# Designing an antibody Fv against YabP

The target is the sporulation protein YabP from a Clostridiales bacterium.

Target sequence: MQEMNVKHTVLIEQRKNITVSGVESVVAFSEVKITLALIGGEKMYVAGSGLKITAFSKSSGAFTAEGSVTGVSYGGKSFAARLFK

Starting antibody Fv, heavy chain (HC) and light chain (LC): VH: DVQLQESGPSLVKPSQTLSLTCSVTGDTKSMGGASWIRKFPGNRLEYMGYVLLKDLIHYNPSLKSRISITRDTSKNQYYLDLNSVTTEDTATYYCANILGKYWGQGTLVTVSA VL: DIVLTQSPATLSVTPGNSVSLSCRASQSVEGLLHWYQQKSHESPRLLIKYASRSVSGIPSRFRGRGRGTRFRLSINSVETEDFGMYFCQQIYTNNGTFGGGTKLEIK

Predicted structure:
């Protein structure tokens, strides 16, 4: 597997656009929350309002959405377990 | 406003493929994608899946090996294919927008020999 | 898999009285739950989005509340046009699970 140098980046422009790289899949979405699975299995959450996914490419791992972005957080692969170890 | 209408056969034989079309008119730009939902006899609803973008398709795991949901943006149409049907697939089939605000009228599909 | 349990299965009410319908999730869905009405021979109608948010065109007598695993839909002063089936749906996962429904009928 040649993913040791896969870059995960997040760009939020004016709290209205979010661009994410290193995305494996979109696990769930709504106007208030988008859940992404990242390459490597970790989950990422986008919180907001009026969220709309504008692009996703499974081959490149590129993801974009627009709307009012209020937060980004991470979890899924035992995030709480990492905090306690 | 958006108007949706399901079309396709009302009778399908077991082991065949059920194929339905959802045609969208009105403010088609606000549609963004489509969901398929079915209602069984006895008023049980099942979310079958959705298509949002070319690479953003989700299928209910209970149907994953049998279901295909596609779209043709130029025709403002969405399609449902369900393979290898049985009498347990008899239901009223709906298309809807992703939020669930706009629904088609529904089409009853009976699976019978 | 998230299971939504709606209760009661049937609720009989005299028009003018108020009712409350229950939806319980097997695990937290946060506020990501919708309520629908479906009358005989009609398509489902979205009543409440995201547990408590109003939907344009829906009478204010319909109110939703709850978060996590316990949700309620209230109908203040039930009207005759309100009789029919009511469903909750979780949108916390892409599976979009529906509850089994509550039938609201005239007493």
């Amino acid at each position: 597997m040649q993913e040791m140098n896969v870059k995960h980046t997040v760009l939020i422009e004016q709290r209205k656009n979010i661009t994410v790289s290193g995305v494996e899949s979109v696990v769930a979405f709504s106007e208030v929350k988008i859940t992404l699975a990242l390459i490597g299995g970790e989950k990422m959450y986008v919180a907001g309002s009026g969220l709309k996914i504008t692009a996703f490419s499974k081959s490149s791992g590129a993801f974009t959405a627009e709307g009012s972005v209020t937060g980004v957080s991470y979890g899924g692969k035992s995030f709480a377990a990492r905090l306690f170890k | 406003d958006v108007q949706l209408q399901e079309s396709g056969p009302s009778l399908v034989k077991p082991s065949q493929t059920l194929s339905l079309t959802c045609s969208v008119t009105g403010d088609t730009k606000s549609m963004g994608g489509a969901s398929w939902i079915r209602k069984f006899p006895g008023n049980r609803l099942e979310y079958m899946g959705y298509v949002l973008l070319k690479d953003l398709i989700h299928y209910n795991p209970s149907l994953k090996s049998r279901i295909s949901i596609t779209r043709d943006t130029s025709k403002n149409q969405y399609y449902l294919d369900l393979n290898s049907v049985t009498t347990e697939d008899t239901a009223t089939y709906y298309c809807a927008n992703i939020l669930g605000k706009y629904w088609g009228q529904g089409t009853l599909v009976t699976v019978s020999a | 898999d998230i299971v939504l349990t709606q209760s009661p299965a049937t609720l009989s009410v005299t028009p003018g009285n108020s009712v409350s319908l229950s939806c319980r999730a097997s695990q937290s869905v946060e506020g990501l739950l919708h309520w629908y009405q479906q009358k005989s021979h009609e398509s489902p109608r979205l009543l409440i989005k995201y547990a408590s948010r109003s939907v344009s065109g829906i009478p204010s007598r319909f109110r939703g509340r709850g978060r996590g695993t316990r949700f309620r839909l209230s109908i203040n002063s039930v009207e005759t046009e309100d009789f029919g089936m009511y469903f909750c749906q979780q949108i916390y996962t892409n599976n979009g699970t529906f509850g089994g429904g509550t039938k609201l009928e005239i007493k």

Structures and binding outcomes here all come from computation, not from measurements at the bench. Residues are numbered sequentially along each chain.

## 1. HC Leu56, HC Leu99 and LC Tyr50

The first design put isoleucine in place of HC Leu56, lysine in place of HC Leu99 and methionine in place of LC Tyr50. In CDR-H2, Leu56 lay against target Val26, Ile53 and Phe56. In CDR-H3, Leu99 only grazed target Glu31. In CDR-L2, Tyr50 packed on target Ser30 and Val32, and its side chain hydrogen-bonded to the backbone of Glu31.

The model rated this design far less likely to bind, so the starting Fv remained the current lead. No trustworthy placement emerged for the new side chains. Methionine cannot replace tyrosine's hydrogen bond, which may have contributed, but the three substitutions were not separated.

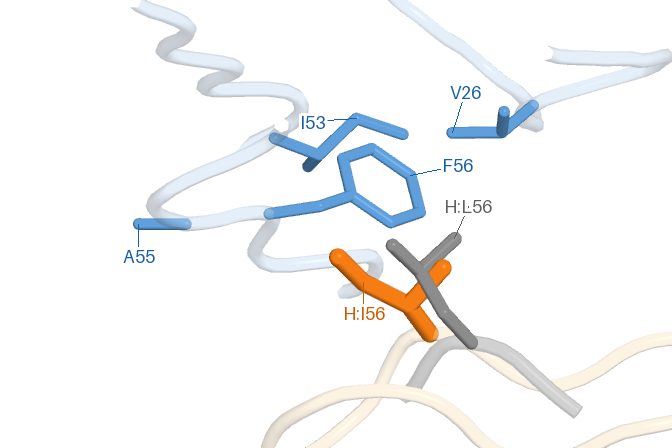
HC isoleucine in place of Leu56, with the old side chain in gray, the new one in orange and target Val26, Ile53, Ala55 and Phe56 in blue. Here and below, any dashes link polar atoms that lie close in one sampled model; the text follows the consensus of the predictions, so the two can differ.

## 2. HC Leu56 and LC Asn94

Here tyrosine took the place of HC Leu56 and glutamine that of LC Asn94. Leu56 still had its contacts with target Val26, Ile53 and Phe56. Asn94, in CDR-L3, packed on target Val27 and hydrogen-bonded through its side chain to that residue's backbone.

Predicted binding was far weaker, and the current lead did not change. Again the model could not place the altered residues with confidence. Both replacements are larger than the originals, so crowding is possible, though neither was tried alone.

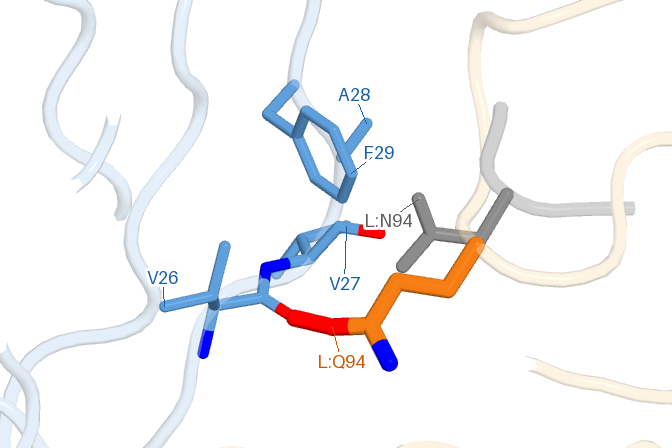
LC glutamine in place of Asn94, shown with target Val26, Val27, Ala28 and Phe29.

## 3. HC Leu99

A single substitution, asparagine in place of HC Leu99, tested the CDR-H3 residue that brushed target Glu31.

Predicted binding was essentially unchanged, and the current lead kept Leu99. Asparagine touched Glu31 just as lightly, while HC Leu52 lost its packing on target Ile53. With so little contact at position 99 to begin with, a small effect is unsurprising.

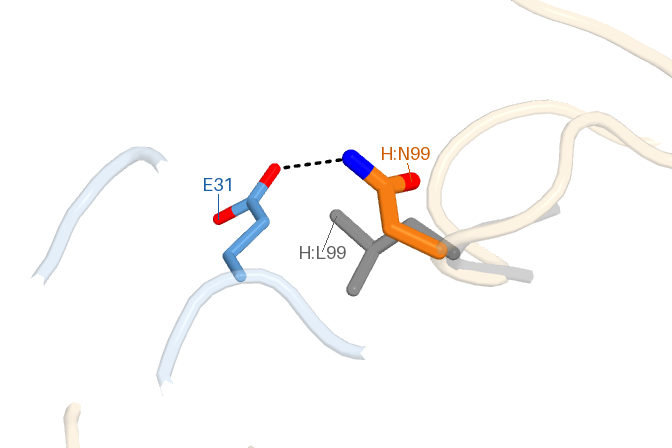
HC asparagine in place of Leu99, shown with target Glu31.

## 4. HC Lys101

Next came tyrosine in place of HC Lys101, also in CDR-H3. The lysine had no lasting contact with the target.

This substitution was predicted to boost binding, and the design became the current lead. Tyr101 hydrogen-bonded to target Glu31. HC Leu99 now packed on Glu31 too, and LC Tyr50 added packing and another hydrogen bond there. Tyrosine's polar hydroxyl probably suits this acidic residue; lysine had the complementary charge but had made no steady use of it.

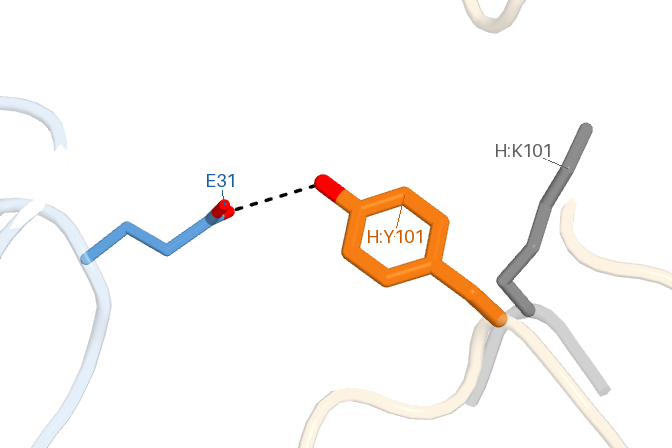
HC tyrosine in place of Lys101, shown with target Glu31.

## 5. HC Asp55

Phenylalanine then replaced HC Asp55 in CDR-H2. The aspartate packed on target Phe56 and Lys58, and its side chain hydrogen-bonded to the backbone of Lys58.

The substitution was expected to hurt, and Asp55 stayed in the current lead. Phenylalanine merely skimmed target Phe56, although HC Leu53 gained packing on target Ile53. The likely cost was the polar, negatively charged group beside Lys58, which an aromatic ring does not replace.

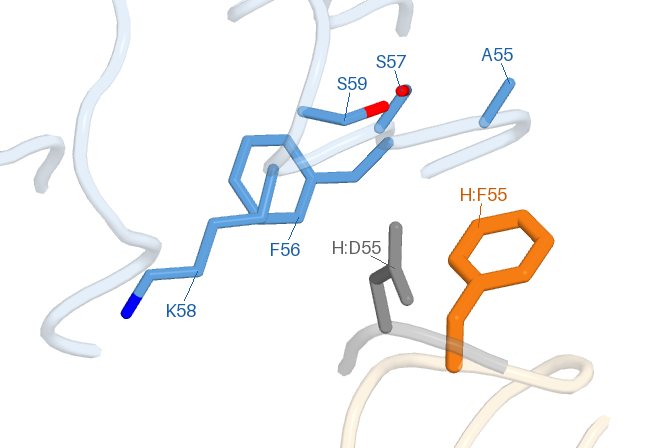
HC phenylalanine in place of Asp55, shown with target Ala55, Phe56, Ser57, Lys58 and Ser59.

## 6. HC Met31, HC Leu99 and LC Thr93

This design combined asparagine in place of HC Met31, asparagine in place of HC Leu99 and aspartate in place of LC Thr93. Met31, in CDR-H1, had no steady target contact. Leu99 now packed on target Glu31, and Thr93, in CDR-L3, lightly touched target Ala28.

By the model, the combination was more likely to bind, and all three substitutions entered the current lead. The contacts do not explain why. Asn31 remained without a steady partner, Asn99 only grazed Glu31, and Asp93 lightly touched target Val27 and Ala28. LC Tyr50 even lost its added contacts with Glu31. Which substitution helped is unresolved.

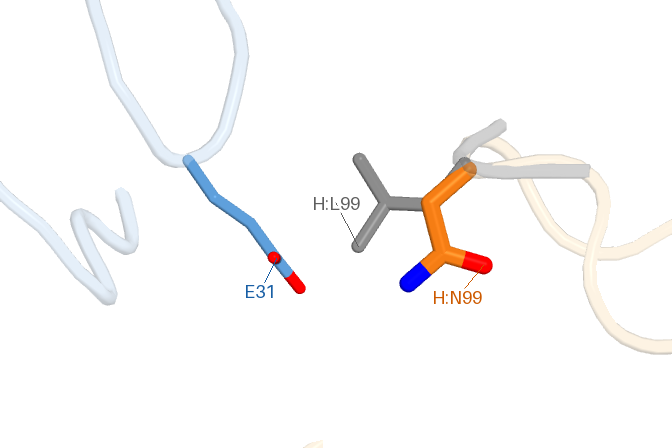
HC asparagine in place of Leu99, shown with target Glu31.

## 7. HC Ser30, HC Leu53 and LC Ile91

Arginine in place of HC Ser30, tryptophan in place of HC Leu53 and asparagine in place of LC Ile91 were tried together. Ser30 had no steady target contact, Leu53 packed on target Ala55, and Ile91 lightly touched target Ala28 and Ser30.

Binding was predicted to diminish greatly, leaving the current lead as it was. Trp53 moved its packing to target Ile53 and Thr54, and HC Leu52 lost its contact with Ile53. Arg30 found no steady partner; Asn91 grazed target Phe29 and Ser30. Tryptophan's bulk may have disturbed the packing around Leu52, but the other two changes could also matter.

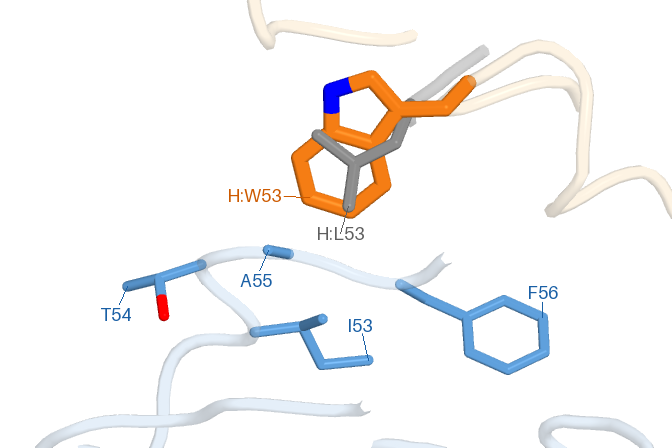
HC tryptophan in place of Leu53, shown with target Ile53, Thr54, Ala55 and Phe56.

## 8. LC Glu30 and LC Tyr50

Two light-chain substitutions followed: aspartate in place of Glu30 and lysine in place of Tyr50. Glu30, in CDR-L1, formed a salt bridge with target Lys33. Tyr50 packed on target Ser30 and Val32 and hydrogen-bonded to the backbone of Glu31.

The pair was expected to hurt badly, and neither substitution was kept. The model gave no reliable placement for either residue. Aspartate retains the negative charge but is shorter, so it may not reach Lys33 as well; the loss of Tyr50's aromatic ring is an equally open explanation.

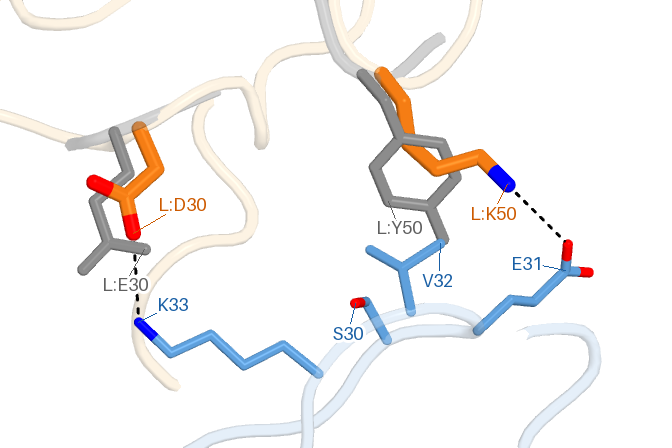
LC lysine in place of Tyr50 and aspartate in place of Glu30, shown with target Ser30, Glu31, Val32 and Lys33.

## 9. HC Gly100 and LC Gly96

Glutamine in place of HC Gly100 and alanine in place of LC Gly96 altered two third-CDR positions. Neither glycine steadily touched the target.

Predicted binding was stronger, and both substitutions joined the current lead. The new residues still made no steady target contact, but neighboring HC Tyr101 gained packing and a hydrogen bond with target Glu31. Any benefit is therefore probably indirect, perhaps through less flexible loops, and the two contributions cannot be told apart.

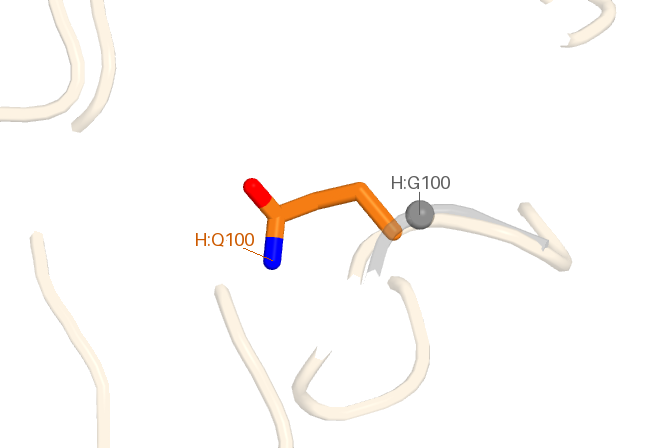
HC glutamine in place of Gly100, with no target residue close enough to be drawn.

## 10. LC Glu30 and LC Tyr50

The same two light-chain positions were revisited with tyrosine in place of Glu30 and asparagine in place of Tyr50. Glu30 held its salt bridge with target Lys33, and Tyr50 its contacts with target Ser30, Glu31 and Val32.

The model considered this design far less likely to bind, and the current lead stood. Tyr30 packed on target Ala81 instead, while Asn50 kept only Val32. LC Lys49 gained a salt bridge with Glu31, evidently too little to compensate. A neutral tyrosine cannot form the charge pair with Lys33, a plausible part of the loss.

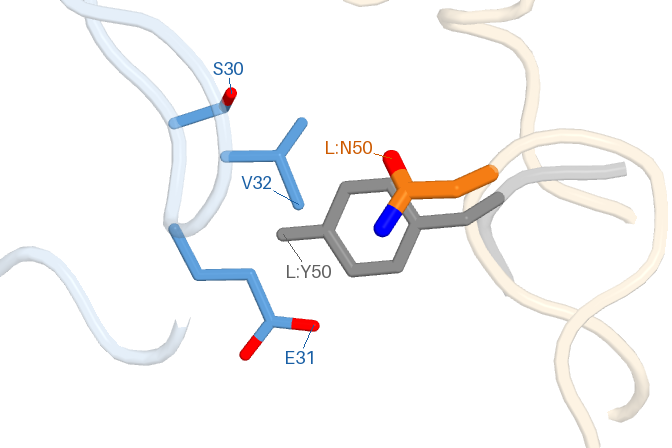
LC asparagine in place of Tyr50, shown with target Ser30, Glu31 and Val32.

## 11. HC Asp55, LC Tyr50 and LC Asn94

This design used tryptophan in place of HC Asp55, phenylalanine in place of LC Tyr50 and phenylalanine in place of LC Asn94. Asp55 packed on target Phe56, Ser57 and Lys58 and hydrogen-bonded to the backbone of Lys58. Tyr50 had its usual packing and hydrogen bond. Asn94's side chain hydrogen-bonded to the backbones of target Val26 and Val27, alongside a backbone-to-backbone bond with Val27.

Predicted binding was much weaker, so nothing was carried forward. Phe50 still packed on target Ser30, Glu31 and Val32, Trp55 only brushed Phe56, and Phe94 kept just the backbone-to-backbone bond. HC Leu53 gained Thr54 and LC Lys49 a salt bridge with Glu31, while HC Leu56 lost Ile53. The shared feature is the loss of side-chain hydrogen bonds at all three positions, a likely cause that cannot be assigned to one of them.

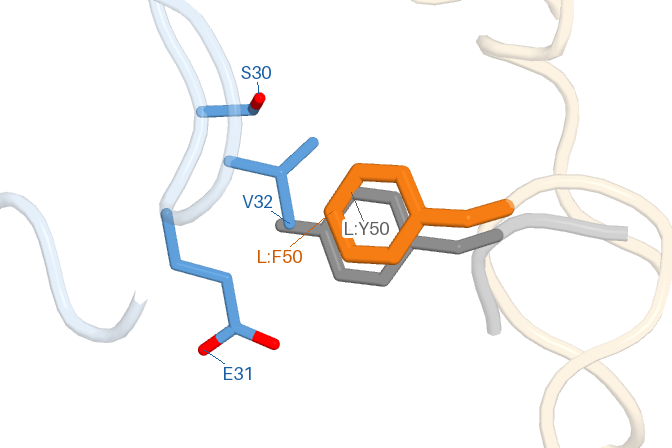
LC phenylalanine in place of Tyr50, shown with target Ser30, Glu31 and Val32.

## 12. LC Tyr92

Isoleucine replaced LC Tyr92 in CDR-L3, where the tyrosine lightly touched target Ala28 and Lys33.

No meaningful change in binding was predicted, and the current lead retained Tyr92. Isoleucine kept the light touch on Ala28 but not the one on Lys33. The original contacts were slight, so little was probably at stake.

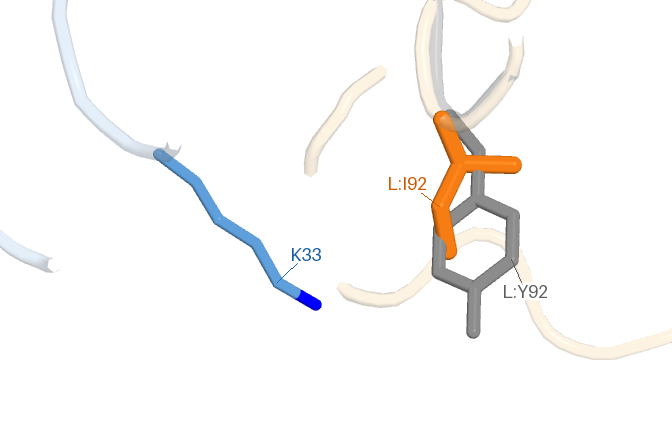
LC isoleucine in place of Tyr92, shown with target Lys33.

## 13. HC Leu53, HC Asp55 and LC Ile91

Valine in place of HC Leu53, glutamate in place of HC Asp55 and proline in place of LC Ile91 were introduced together. Leu53 packed on target Ala55, Asp55 served target Phe56, Ser57 and Lys58, and Ile91 lightly touched target Ser30.

The combination was predicted to diminish binding and was not adopted. Val53 packed on target Thr54 and Ala55, and Pro91 grazed Phe29. Glu55 preserved the hydrogen bond to the backbone of Lys58 but lost the surrounding packing. Its longer side chain may fit less closely, though the blame could lie elsewhere in the trio.

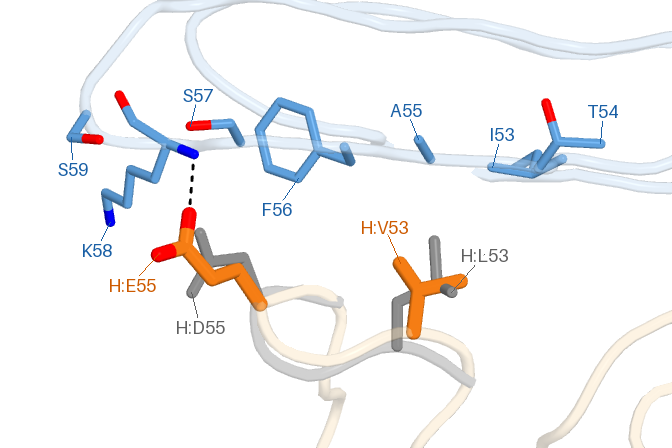
HC glutamate in place of Asp55 and valine in place of Leu53, shown with target residues Ile53 through Ser59.

## 14. HC Leu56

Threonine alone replaced HC Leu56, which in the current lead packed on target Val26 and Ile53.

The model predicted weaker binding, and leucine was retained. Threonine still packed on Val26 but lost Ile53. Being smaller and more polar, it probably covers this greasy patch less well.

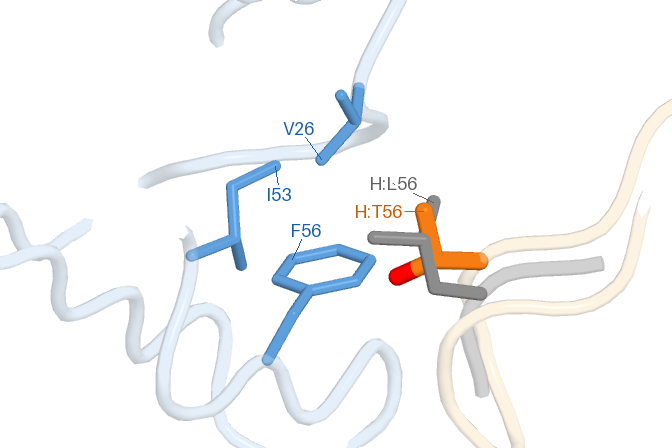
HC threonine in place of Leu56, shown with target Val26, Ile53 and Phe56.

## 15. HC Tyr101 and LC Tyr50

Histidine in place of HC Tyr101 accompanied tryptophan in place of LC Tyr50. Tyr101 packed on and hydrogen-bonded to target Glu31; Tyr50 packed on target Ser30 and Val32 and hydrogen-bonded to Glu31's backbone.

The design was less likely to bind, by the model, and both tyrosines stayed. His101 had no steady target contact. Trp50 packed on Glu31 and Val32 without the backbone hydrogen bond. HC Asn99 gained a hydrogen bond to Glu31, while HC Asp55 lost Ser57. Losing tyrosine's hydrogen bonds at both positions is a reasonable explanation, with the shares unknown.

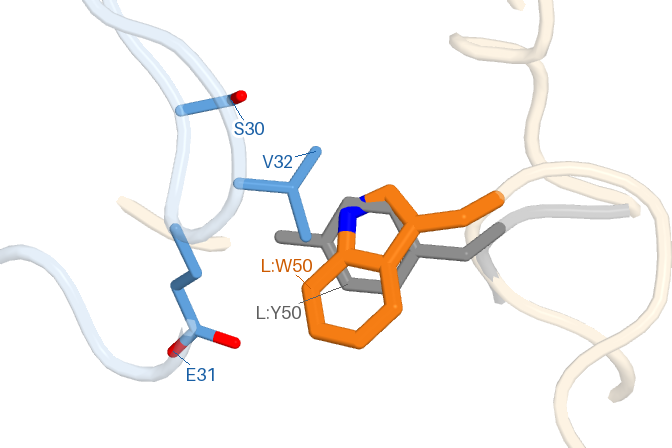
LC tryptophan in place of Tyr50, shown with target Ser30, Glu31 and Val32.

## 16. HC Tyr50, HC Asp55 and LC Tyr92

The next design placed arginine at HC Tyr50, lysine at HC Asp55 and phenylalanine at LC Tyr92. HC Tyr50, in CDR-H2, packed on target Phe29. Asp55 had its contacts around target Lys58, and Tyr92 its light touches on Ala28 and Lys33.

These substitutions were together expected to hurt, and the current lead was unchanged. Arg50 kept Phe29 and added a hydrogen bond to its backbone, and Phe92 behaved like the tyrosine. HC His58 also gained contacts with target Val26 and Phe29, but LC Asn94 lost its bond to Val26. Lys55 held nothing steadily; its positive charge near target Lys58 is the likeliest problem.

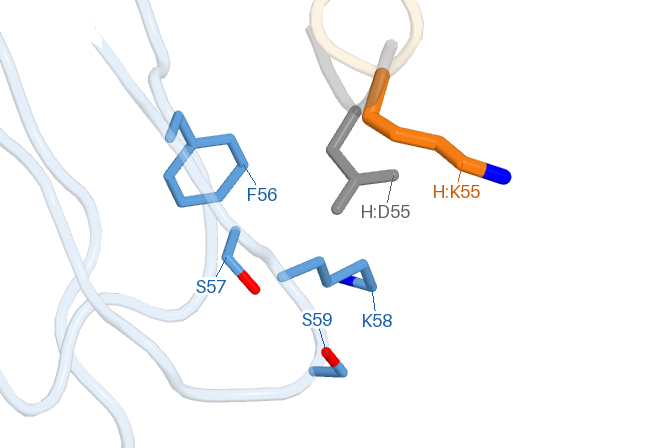
HC lysine in place of Asp55, shown with target Phe56, Ser57, Lys58 and Ser59.

## 17. HC Leu53, HC Ile98 and LC Glu30

Valine in place of HC Leu53, alanine in place of HC Ile98 and lysine in place of LC Glu30 formed this design. Leu53 packed on target Ala55, Ile98 in CDR-H3 packed on target Phe29, and Glu30 paired with target Lys33.

Predicted binding fell sharply, and the substitutions were dropped. Val53 packed on Thr54 and Ala55, and Ala98 still met Phe29, but Lys30 had no steady contact. HC Leu52 lost Ile53 and HC Asp55 lost Lys58, while LC Asn94 gained packing on Val27. Turning a salt bridge into two like charges probably contributed, though the trio leaves its share uncertain.

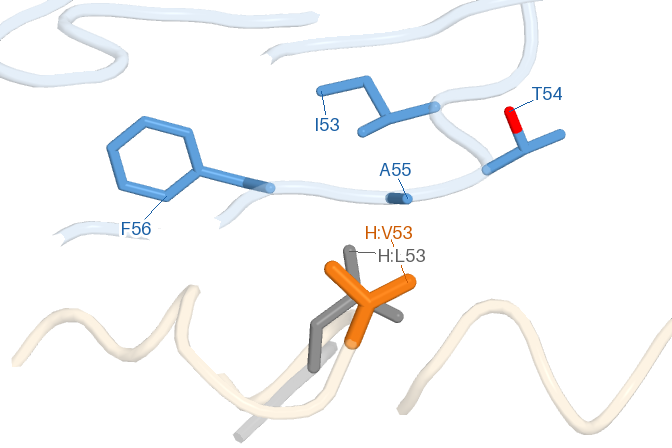
HC valine in place of Leu53, shown with target Ile53, Thr54, Ala55 and Phe56.

## The best design

The design from section 9 finished as the overall best, with far stronger predicted binding than the starting Fv. It carries HC Asn31, Asn99, Gln100 and Tyr101, and LC Asp93 and Ala96.

Final sequence: VH: DVQLQESGPSLVKPSQTLSLTCSVTGDTKSNGGASWIRKFPGNRLEYMGYVLLKDLIHYNPSLKSRISITRDTSKNQYYLDLNSVTTEDTATYYCANINQYYWGQGTLVTVSA VL: DIVLTQSPATLSVTPGNSVSLSCRASQSVEGLLHWYQQKSHESPRLLIKYASRSVSGIPSRFRGRGRGTRFRLSINSVETEDFGMYFCQQIYDNNATFGGGTKLEIK

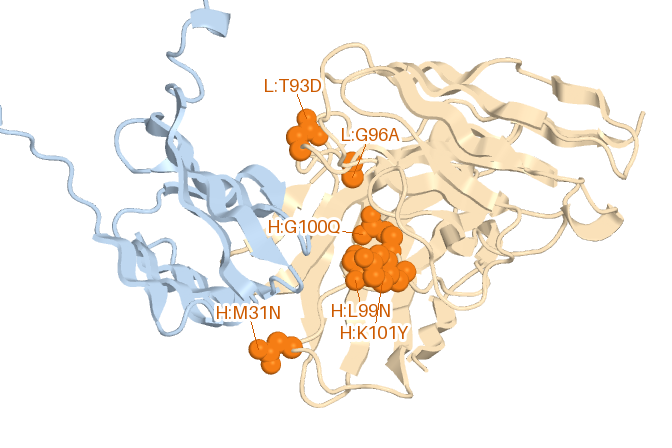
The whole final complex, with the target in pale blue, the binder in pale orange and the side chains that differ from the start as orange spheres.

## What this target wants from a binder

The predictions favor a greasy heavy-chain surface framed by specific polar contacts. HC Tyr50, Leu52 and Ile98 meet target Phe29, while Leu52 and Leu56 cover Ile53. Leucine is the safest choice at HC 56: threonine alone weakened predicted binding, and isoleucine and tyrosine appeared only in losing combinations. HC Leu53, against target Ala55, is also best kept, although valine and tryptophan were never tested alone there.

At HC 55, the predictions favor a compact, acidic side chain near target Lys58. Phenylalanine alone was worse, and designs with tryptophan, glutamate or lysine also lost ground. At HC 101, tyrosine has the clearest support, having helped by itself through target Glu31.

On the light chain, Glu30 suits target Lys33, Tyr50 combines packing with a hydrogen bond to the backbone of Glu31, and Asn94 bonds to the backbones of Val26 and Val27. Every replacement tried at these three positions came in a losing combination, so the case for keeping them is consistent but not isolated. Avoid reversing the charge at LC 30 or giving up the polar groups at LC 50 and 94.

Positions with faint contacts look more forgiving: asparagine at HC 99 and isoleucine at LC 92 were each neutral alone. The gains that came with HC Asn31, Asn99 and Gln100 and LC Asp93 and Ala96 arrived in groups, so they are best carried together until each is tested separately.